# Substitutions at the interface of a nanobody and a PqqD family protein

The target was a bacterial PqqD family protein, or possibly one domain of it. Its site comprised a set of strands, the adjoining loops and neighbouring helices.

Target sequence: MEFKKNVQVRKEKFGTVIFETLKEKVFVTNETGAEIIERLKEKKTPDVIVNELASLYGASKEAIANDVNCFIENMIDQEVLAR

Starting nanobody (VHH): EVQLVESGGGLVQPGGSLRLSCAASGRISSNLVFAWFRQAPGQEREFVAGIGWAGDFTLYADSVRGRFTNSRDNSKNTLYLQMNSLRAEDTAVYYCAAFRLGFNPRPLDASEADYWGQGTLVTVSS

Computed backbone of the complex, before any changes:
């Protein structure tokens, strides 16, 4: 899955800003969301992202998987990510 | 709980300048992003400008880019909106809003704001 071509992301201290330039929409997320975005830009699969973040935060893979899946589905619904 | 209070609105002539303030108080945290919105009579609230917690992120609606500058006083929880080259279409009630960040991205839309100030009226008239 990839970011759509009318999408720009910019890392900030608080997290990340996502610009969708066709509909002129702006989204904001915290540092955890920024970690997900960074790995999506590196074209990692959801399973890899879940494993890396579970290790990074010392959290259960099940909890991280739920968060990552919700993030991805939201971004697809908002036309930021393409399936 | 976050409380926002705008000030600095008033009557100005076209081409004039005005500086708005938004004082934030309560449970302020670094997980907040602040924005200015405005509402003209009969219109929906529209995004004007956004600013991150550290003041290092700025975003402007196309209609105000180059004329308005938002900023933040790092020693206070206060936002400023410097409005230059004002036009009649800038007449509106200006609102300060705050968005609490989460891992799941949120749009910077009026419908998504967690906290609102009561607004300050700006009138641009000859």

Residues were numbered sequentially along each chain, not by an antibody scheme, and belong to the nanobody unless assigned to the target. All structures, and all gains, losses and unchanged outcomes, were estimated by computation rather than measured. Each mutant was made from the running best and compared with it.

## CDR3 and CDR2 along the target strands

The first mutant carried isoleucine in place of Leu108, which touched target Val26 and Val28 and shared a backbone hydrogen bond with the former. It ranked far lower. Ile108 kept the bond but packed only against target Val28, and contacts shifted elsewhere, suggesting that the β-branched side chain altered how this design sat.

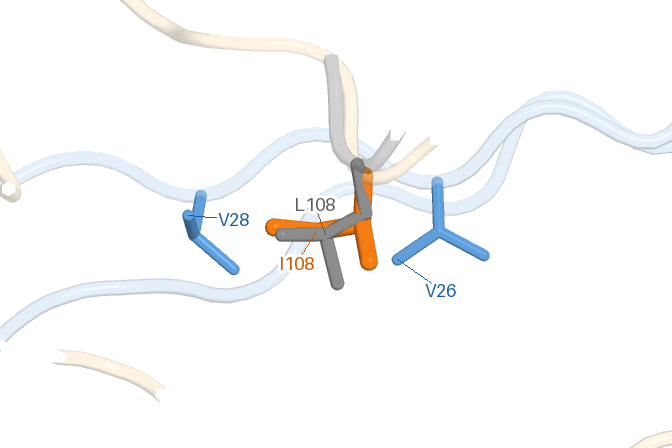
Isoleucine (orange) in place of Leu108 (gray), beside target Val26 and Val28 (blue). Only one of the repeated predictions is pictured each time, with dashes for its possible hydrogen bonds; the description keeps to bonds found in a majority of the models.

Next came tyrosine in place of Pro107, which rested on target Phe27. Computed binding went up, making this the running best. Tyr107 reached target Lys25 as well as Phe27, and the broader contact probably helped.

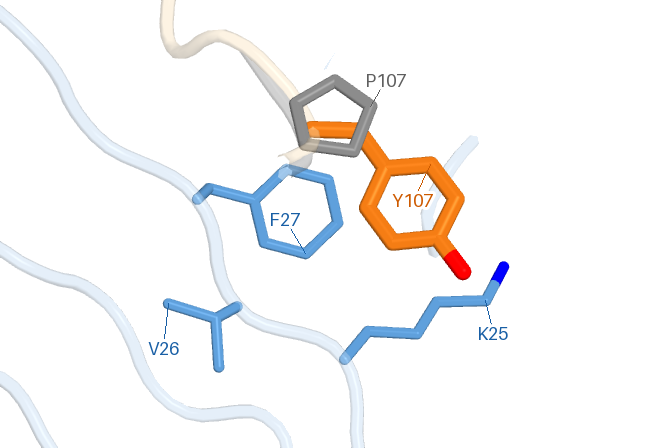
Tyrosine in place of Pro107, with target Lys25, Val26 and Phe27.

Serine in place of Thr58 and methionine in place of Leu59 accompanied arginine in place of Pro105. Thr58 had grazed target Arg10, Leu59 had touched target Phe19 and Val26, and Pro105 had nestled among target Ile18, Thr29, Phe71 and Met75. The mutant came out far behind in the prediction, with no reliable placement on the target. A long, charged arginine would plausibly suit the proline's largely nonpolar pocket poorly, although it was not tested alone.

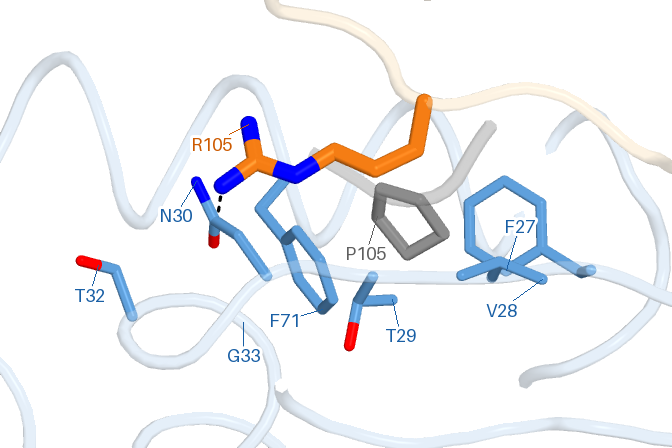
Arginine in place of Pro105, with target residues including Phe27, Thr29 and Phe71.

Another mutant combined serine in place of Gly55, glutamate in place of Tyr107 and isoleucine in place of Leu108. Gly55 had lacked a steady partner, while the other two covered target Lys25 through Val28. It ranked higher, and all three substitutions were carried forward. Ser55 met target Phe14, and Glu107 still lay against target Lys25 and Phe27, where its charge might complement the lysine. Ile108 made the same contacts as in the first mutant, so its earlier cost was apparently offset or dependent on context.

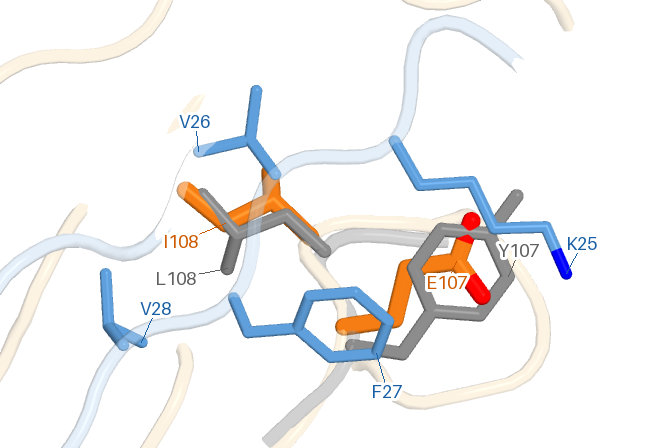
Glutamate in place of Tyr107 and isoleucine in place of Leu108, along target Lys25 to Val28.

## Around the target loops at Phe14 and Asn30

Glycine in place of Ala54 removed a methyl group from a residue that only brushed target Lys13. Computed binding was essentially unchanged, and the running best stood. The contact remained marginal, suggesting that the methyl contributed little.

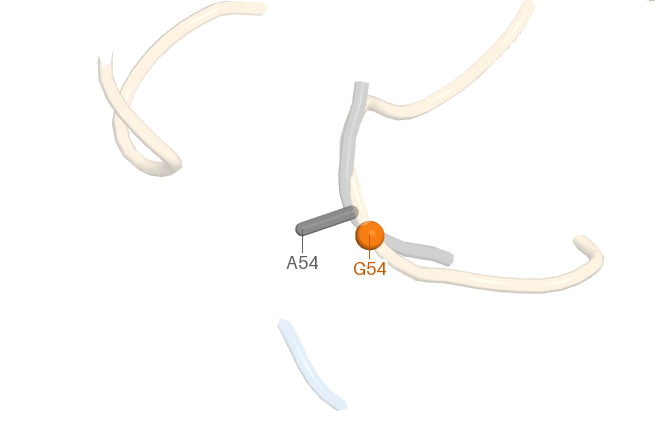
Glycine in place of Ala54, with no target residue near enough to draw.

Isoleucine in place of Val33, valine in place of Gly102 and glycine in place of Phe103 were introduced together. Val33 had touched target Phe14, both CDR3 backbones had hydrogen-bonded to target Thr29 and Asn30, and Phe103 had lain against target Thr32, Asp67 and Cys70. The combination was predicted to boost binding and became the running best. Ile33 stayed on target Phe14, the backbone bonds survived, and Leu101 gained contact with target Thr29. The aromatic ring at 103 thus seemed dispensable, although no single substitution could be credited.

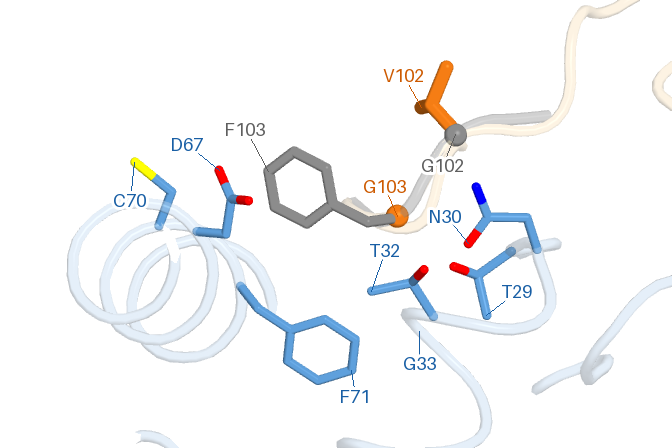
Glycine in place of Phe103 and valine in place of Gly102, with target residues including Thr29, Asn30 and Asp67.

Serine was then put in place of Gly103, whose backbone bonded to target Thr29 and Asn30. Computed binding fell sharply, and no dependable complex emerged. Since phenylalanine had fitted earlier, size alone was an unlikely explanation; the loop containing Val102 may have needed glycine's conformational freedom.

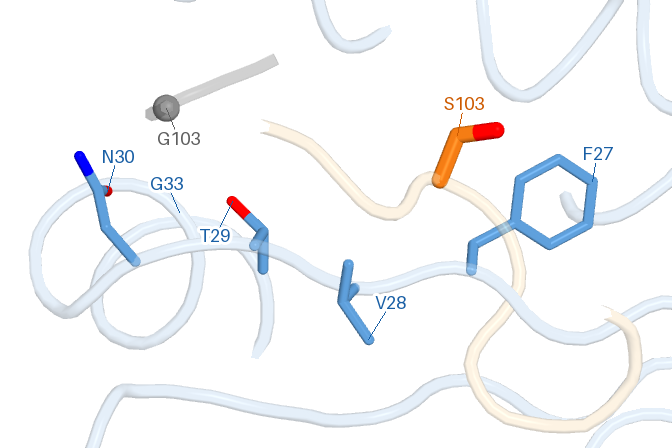
Serine in place of Gly103, overlaid on the earlier pose near target Thr29, Asn30 and Gly33.

With arginine in place of Ser55, which leaned on target Phe14, the design ranked lower. Arg55 found no lasting partner, perhaps because a long, flexible side chain could not settle where serine had.

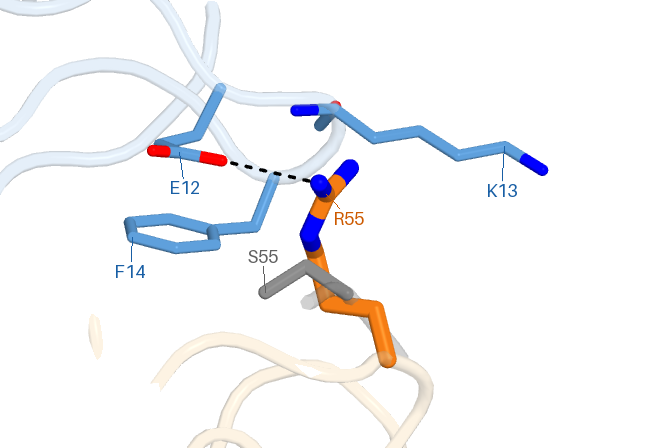
Arginine in place of Ser55, beside target Glu12, Lys13 and Phe14.

The next mutant had tryptophan in place of Phe57, tyrosine in place of Val102 and lysine in place of Arg106. Phe57 had contacted target Phe14 and Val17, while the backbones of Val102 and Arg106 had paired with target Asn30 and Val28, respectively. It came out far behind in the prediction and could not be placed with confidence. The larger aromatic residues may have crowded the interface, but the cause remained unresolved.

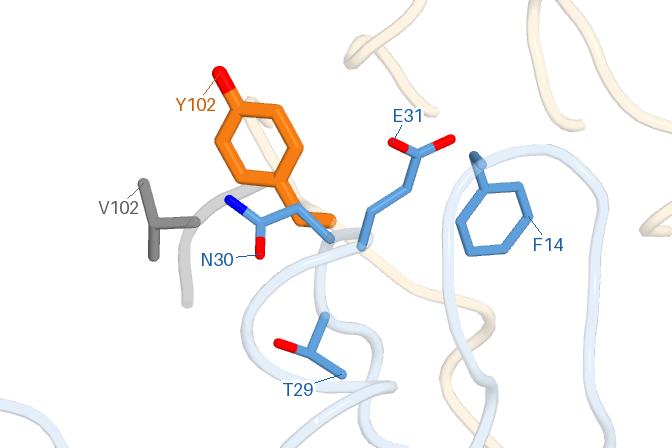
Tyrosine in place of Val102, superimposed on the earlier pose near target Phe14, Thr29, Asn30 and Glu31.

## The surface spanning target Phe14, Val17 and Val28

Asparagine in place of Leu101 was joined by leucine in place of Arg106 and methionine in place of Ile108. Leu101 had bridged target Phe14, Val28, Thr29 and Asn30, and the other two had made backbone bonds to target Val28 and Val26. Predicted binding dropped steeply, leaving the mutant's position uncertain. Putting a polar amide on a partly hydrophobic surface was one plausible cause.

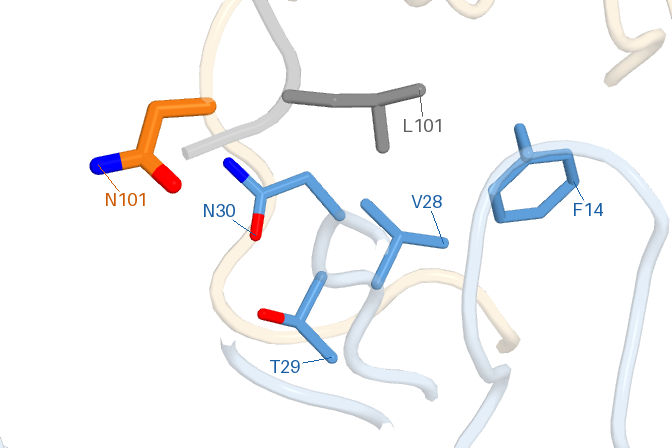
Asparagine in place of Leu101, laid onto the earlier pose beside target Phe14, Val28, Thr29 and Asn30.

Threonine in place of Ser30, leucine in place of Phe57 and tyrosine in place of Glu107 followed. Ser30 had skimmed target Phe14, Phe57 had covered target Phe14 and Val17, and Glu107 had met target Lys25 and Phe27. This mutant ranked lower. Thr30 made no steady contact and Leu59 shifted from target Val26 to Phe19, but positions 57 and 107 kept their partners, so the contacts offered no clear explanation.

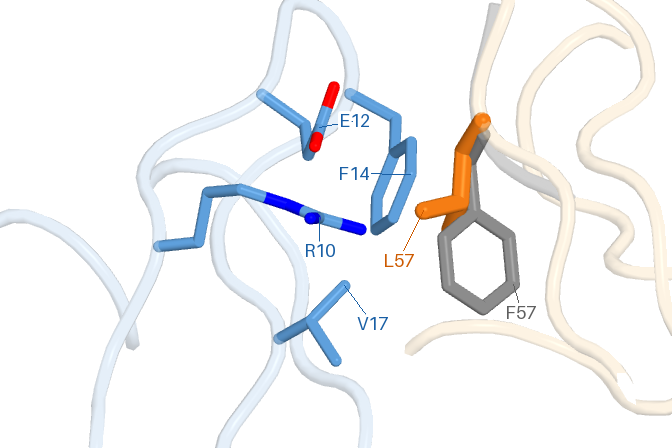
Leucine in place of Phe57, with target Arg10, Glu12, Phe14 and Val17.

A further mutant bore leucine in place of Ile33, alanine in place of Leu59 and leucine in place of Arg106, residues that had engaged target Phe14, Val26 and Val28, respectively. The set was predicted to diminish binding greatly. Leu106 kept its backbone bond and added packing against target Val28, but Leu33 made only glancing contacts, Ala59 had no steady ones, and Leu101 lost target Thr29. Thinner hydrophobic coverage probably contributed.

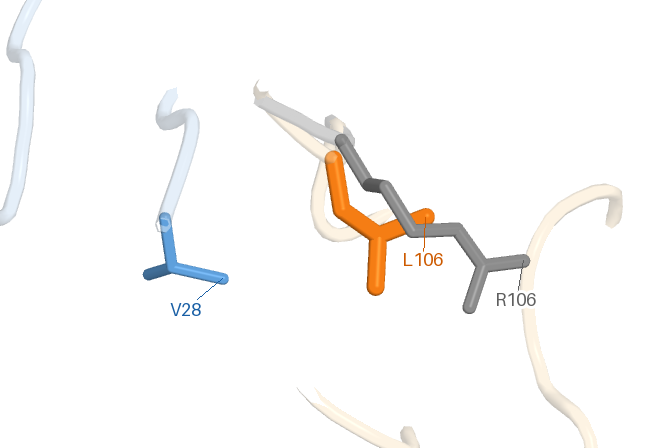
Leucine in place of Arg106, beside target Val28.

## CDR3 between the target strand and helix

Aspartate in place of Ala54 and tyrosine in place of Asn104 were combined with leucine in place of Arg106. Ala54 had brushed target Lys13, Asn104 had hydrogen-bonded to target Asn74, and Arg106 had paired with target Val28. Computed binding went down. Leu106 preserved the pairing, but Tyr104 left target Asn74 and bonded through its backbone to target Thr29. Gly103 lost its hydrogen bonds and Ser55 its contact, suggesting an unfavorable rearrangement despite extra packing by Pro105.

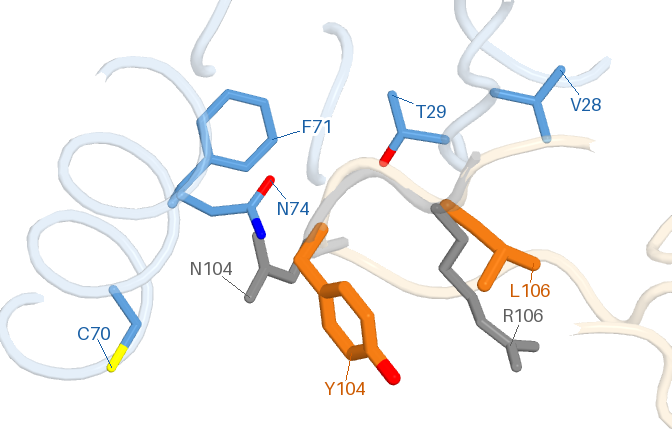
Tyrosine in place of Asn104 and leucine in place of Arg106, with target residues including Val28, Thr29 and Asn74.

Glutamate in place of Val102, phenylalanine in place of Arg106 and tyrosine in place of Glu107 altered residues lying along target Lys25 to Asn30. The mutant ranked far lower. Backbone bonds persisted and Phe106 packed against target Val28, whereas Tyr107 touched target Phe27 but not Lys25. The changed charges may have mattered, though their effects could not be separated.

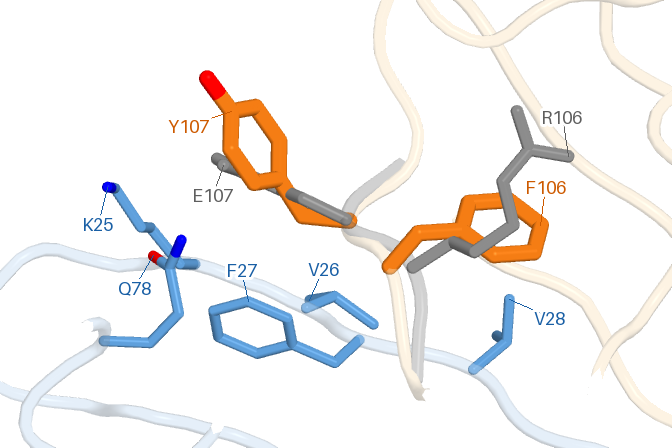
Tyrosine in place of Glu107 and phenylalanine in place of Arg106, with target Lys25 to Val28 and Gln78.

Glycine in place of Phe57 came with aspartate in place of both Asn104 and Glu107. The original residues had touched target Phe14 and Val17, target Asn74, and target Lys25 and Phe27, respectively. The prediction put this mutant far behind and yielded no trustworthy arrangement. Loss of the ring, altered hydrogen bonding or the shorter acid at 107 could each have contributed.

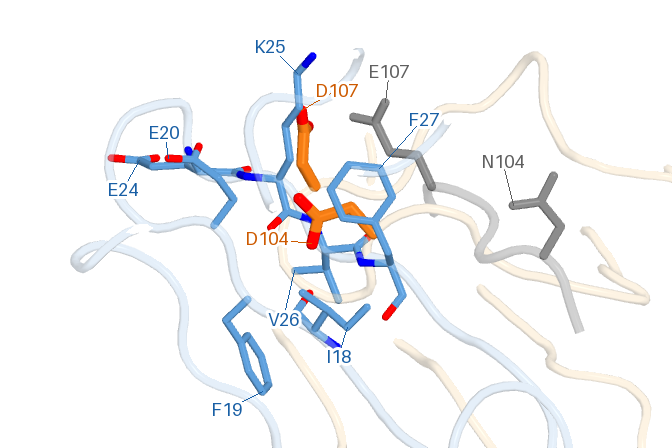
Aspartate in place of Glu107 and Asn104, overlaid on the earlier pose with target residues including Glu24, Lys25 and Phe27.

Asparagine was tried in place of Pro105, which filled the pocket of target Ile18, Thr29, Phe71 and Met75 and bonded through its backbone to target Asn74. Computed binding went far down, and no convincing complex formed. As with the arginine-containing mutant, the result suggested that the pocket favored proline's compact, rigid, nonpolar ring.

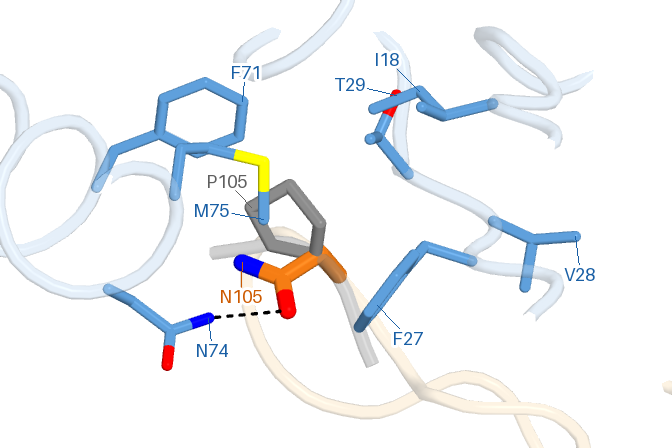
Asparagine in place of Pro105, with target residues including Ile18, Phe71, Asn74 and Met75.

## The interface as a whole

The overall best design carried Ile33, Ser55, Val102, Gly103, Glu107 and Ile108. It ranked far higher than the starting nanobody, and its interface was predicted with confidence.

Final sequence: EVQLVESGGGLVQPGGSLRLSCAASGRISSNLIFAWFRQAPGQEREFVAGIGWASDFTLYADSVRGRFTNSRDNSKNTLYLQMNSLRAEDTAVYYCAAFRLVGNPREIDASEADYWGQGTLVTVSS

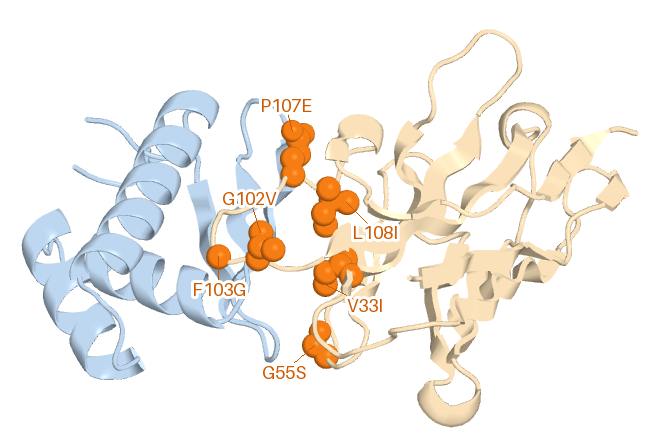
The final complex, with the target pale blue, the nanobody pale orange and side chains differing from the start as orange spheres.

The predictions favored a CDR3 whose backbone bonded to target Val26, Val28, Thr29 and Asn30 through positions 108, 106, 103 and 102. Within it, they preferred flexible glycine at 103 beside Val102, and proline at 105 in the nonpolar pocket. Less directly, the combined mutants supported hydrophobic Leu101, an amide at 104 facing target Asn74, arginine at 106 and glutamate at 107 near target Lys25. Outside CDR3, the favored design set nonpolar Ile33, Phe57 and Leu59 against target Phe14, Val17 and Val26, with a small serine at 55.

The predictions argued against polar or charged replacements for Pro105, serine at 103 and arginine at 55. Mutants that shrank the hydrophobic side chains at 57 or 59, or replaced Arg106, also consistently ranked lower, though always in the company of other substitutions.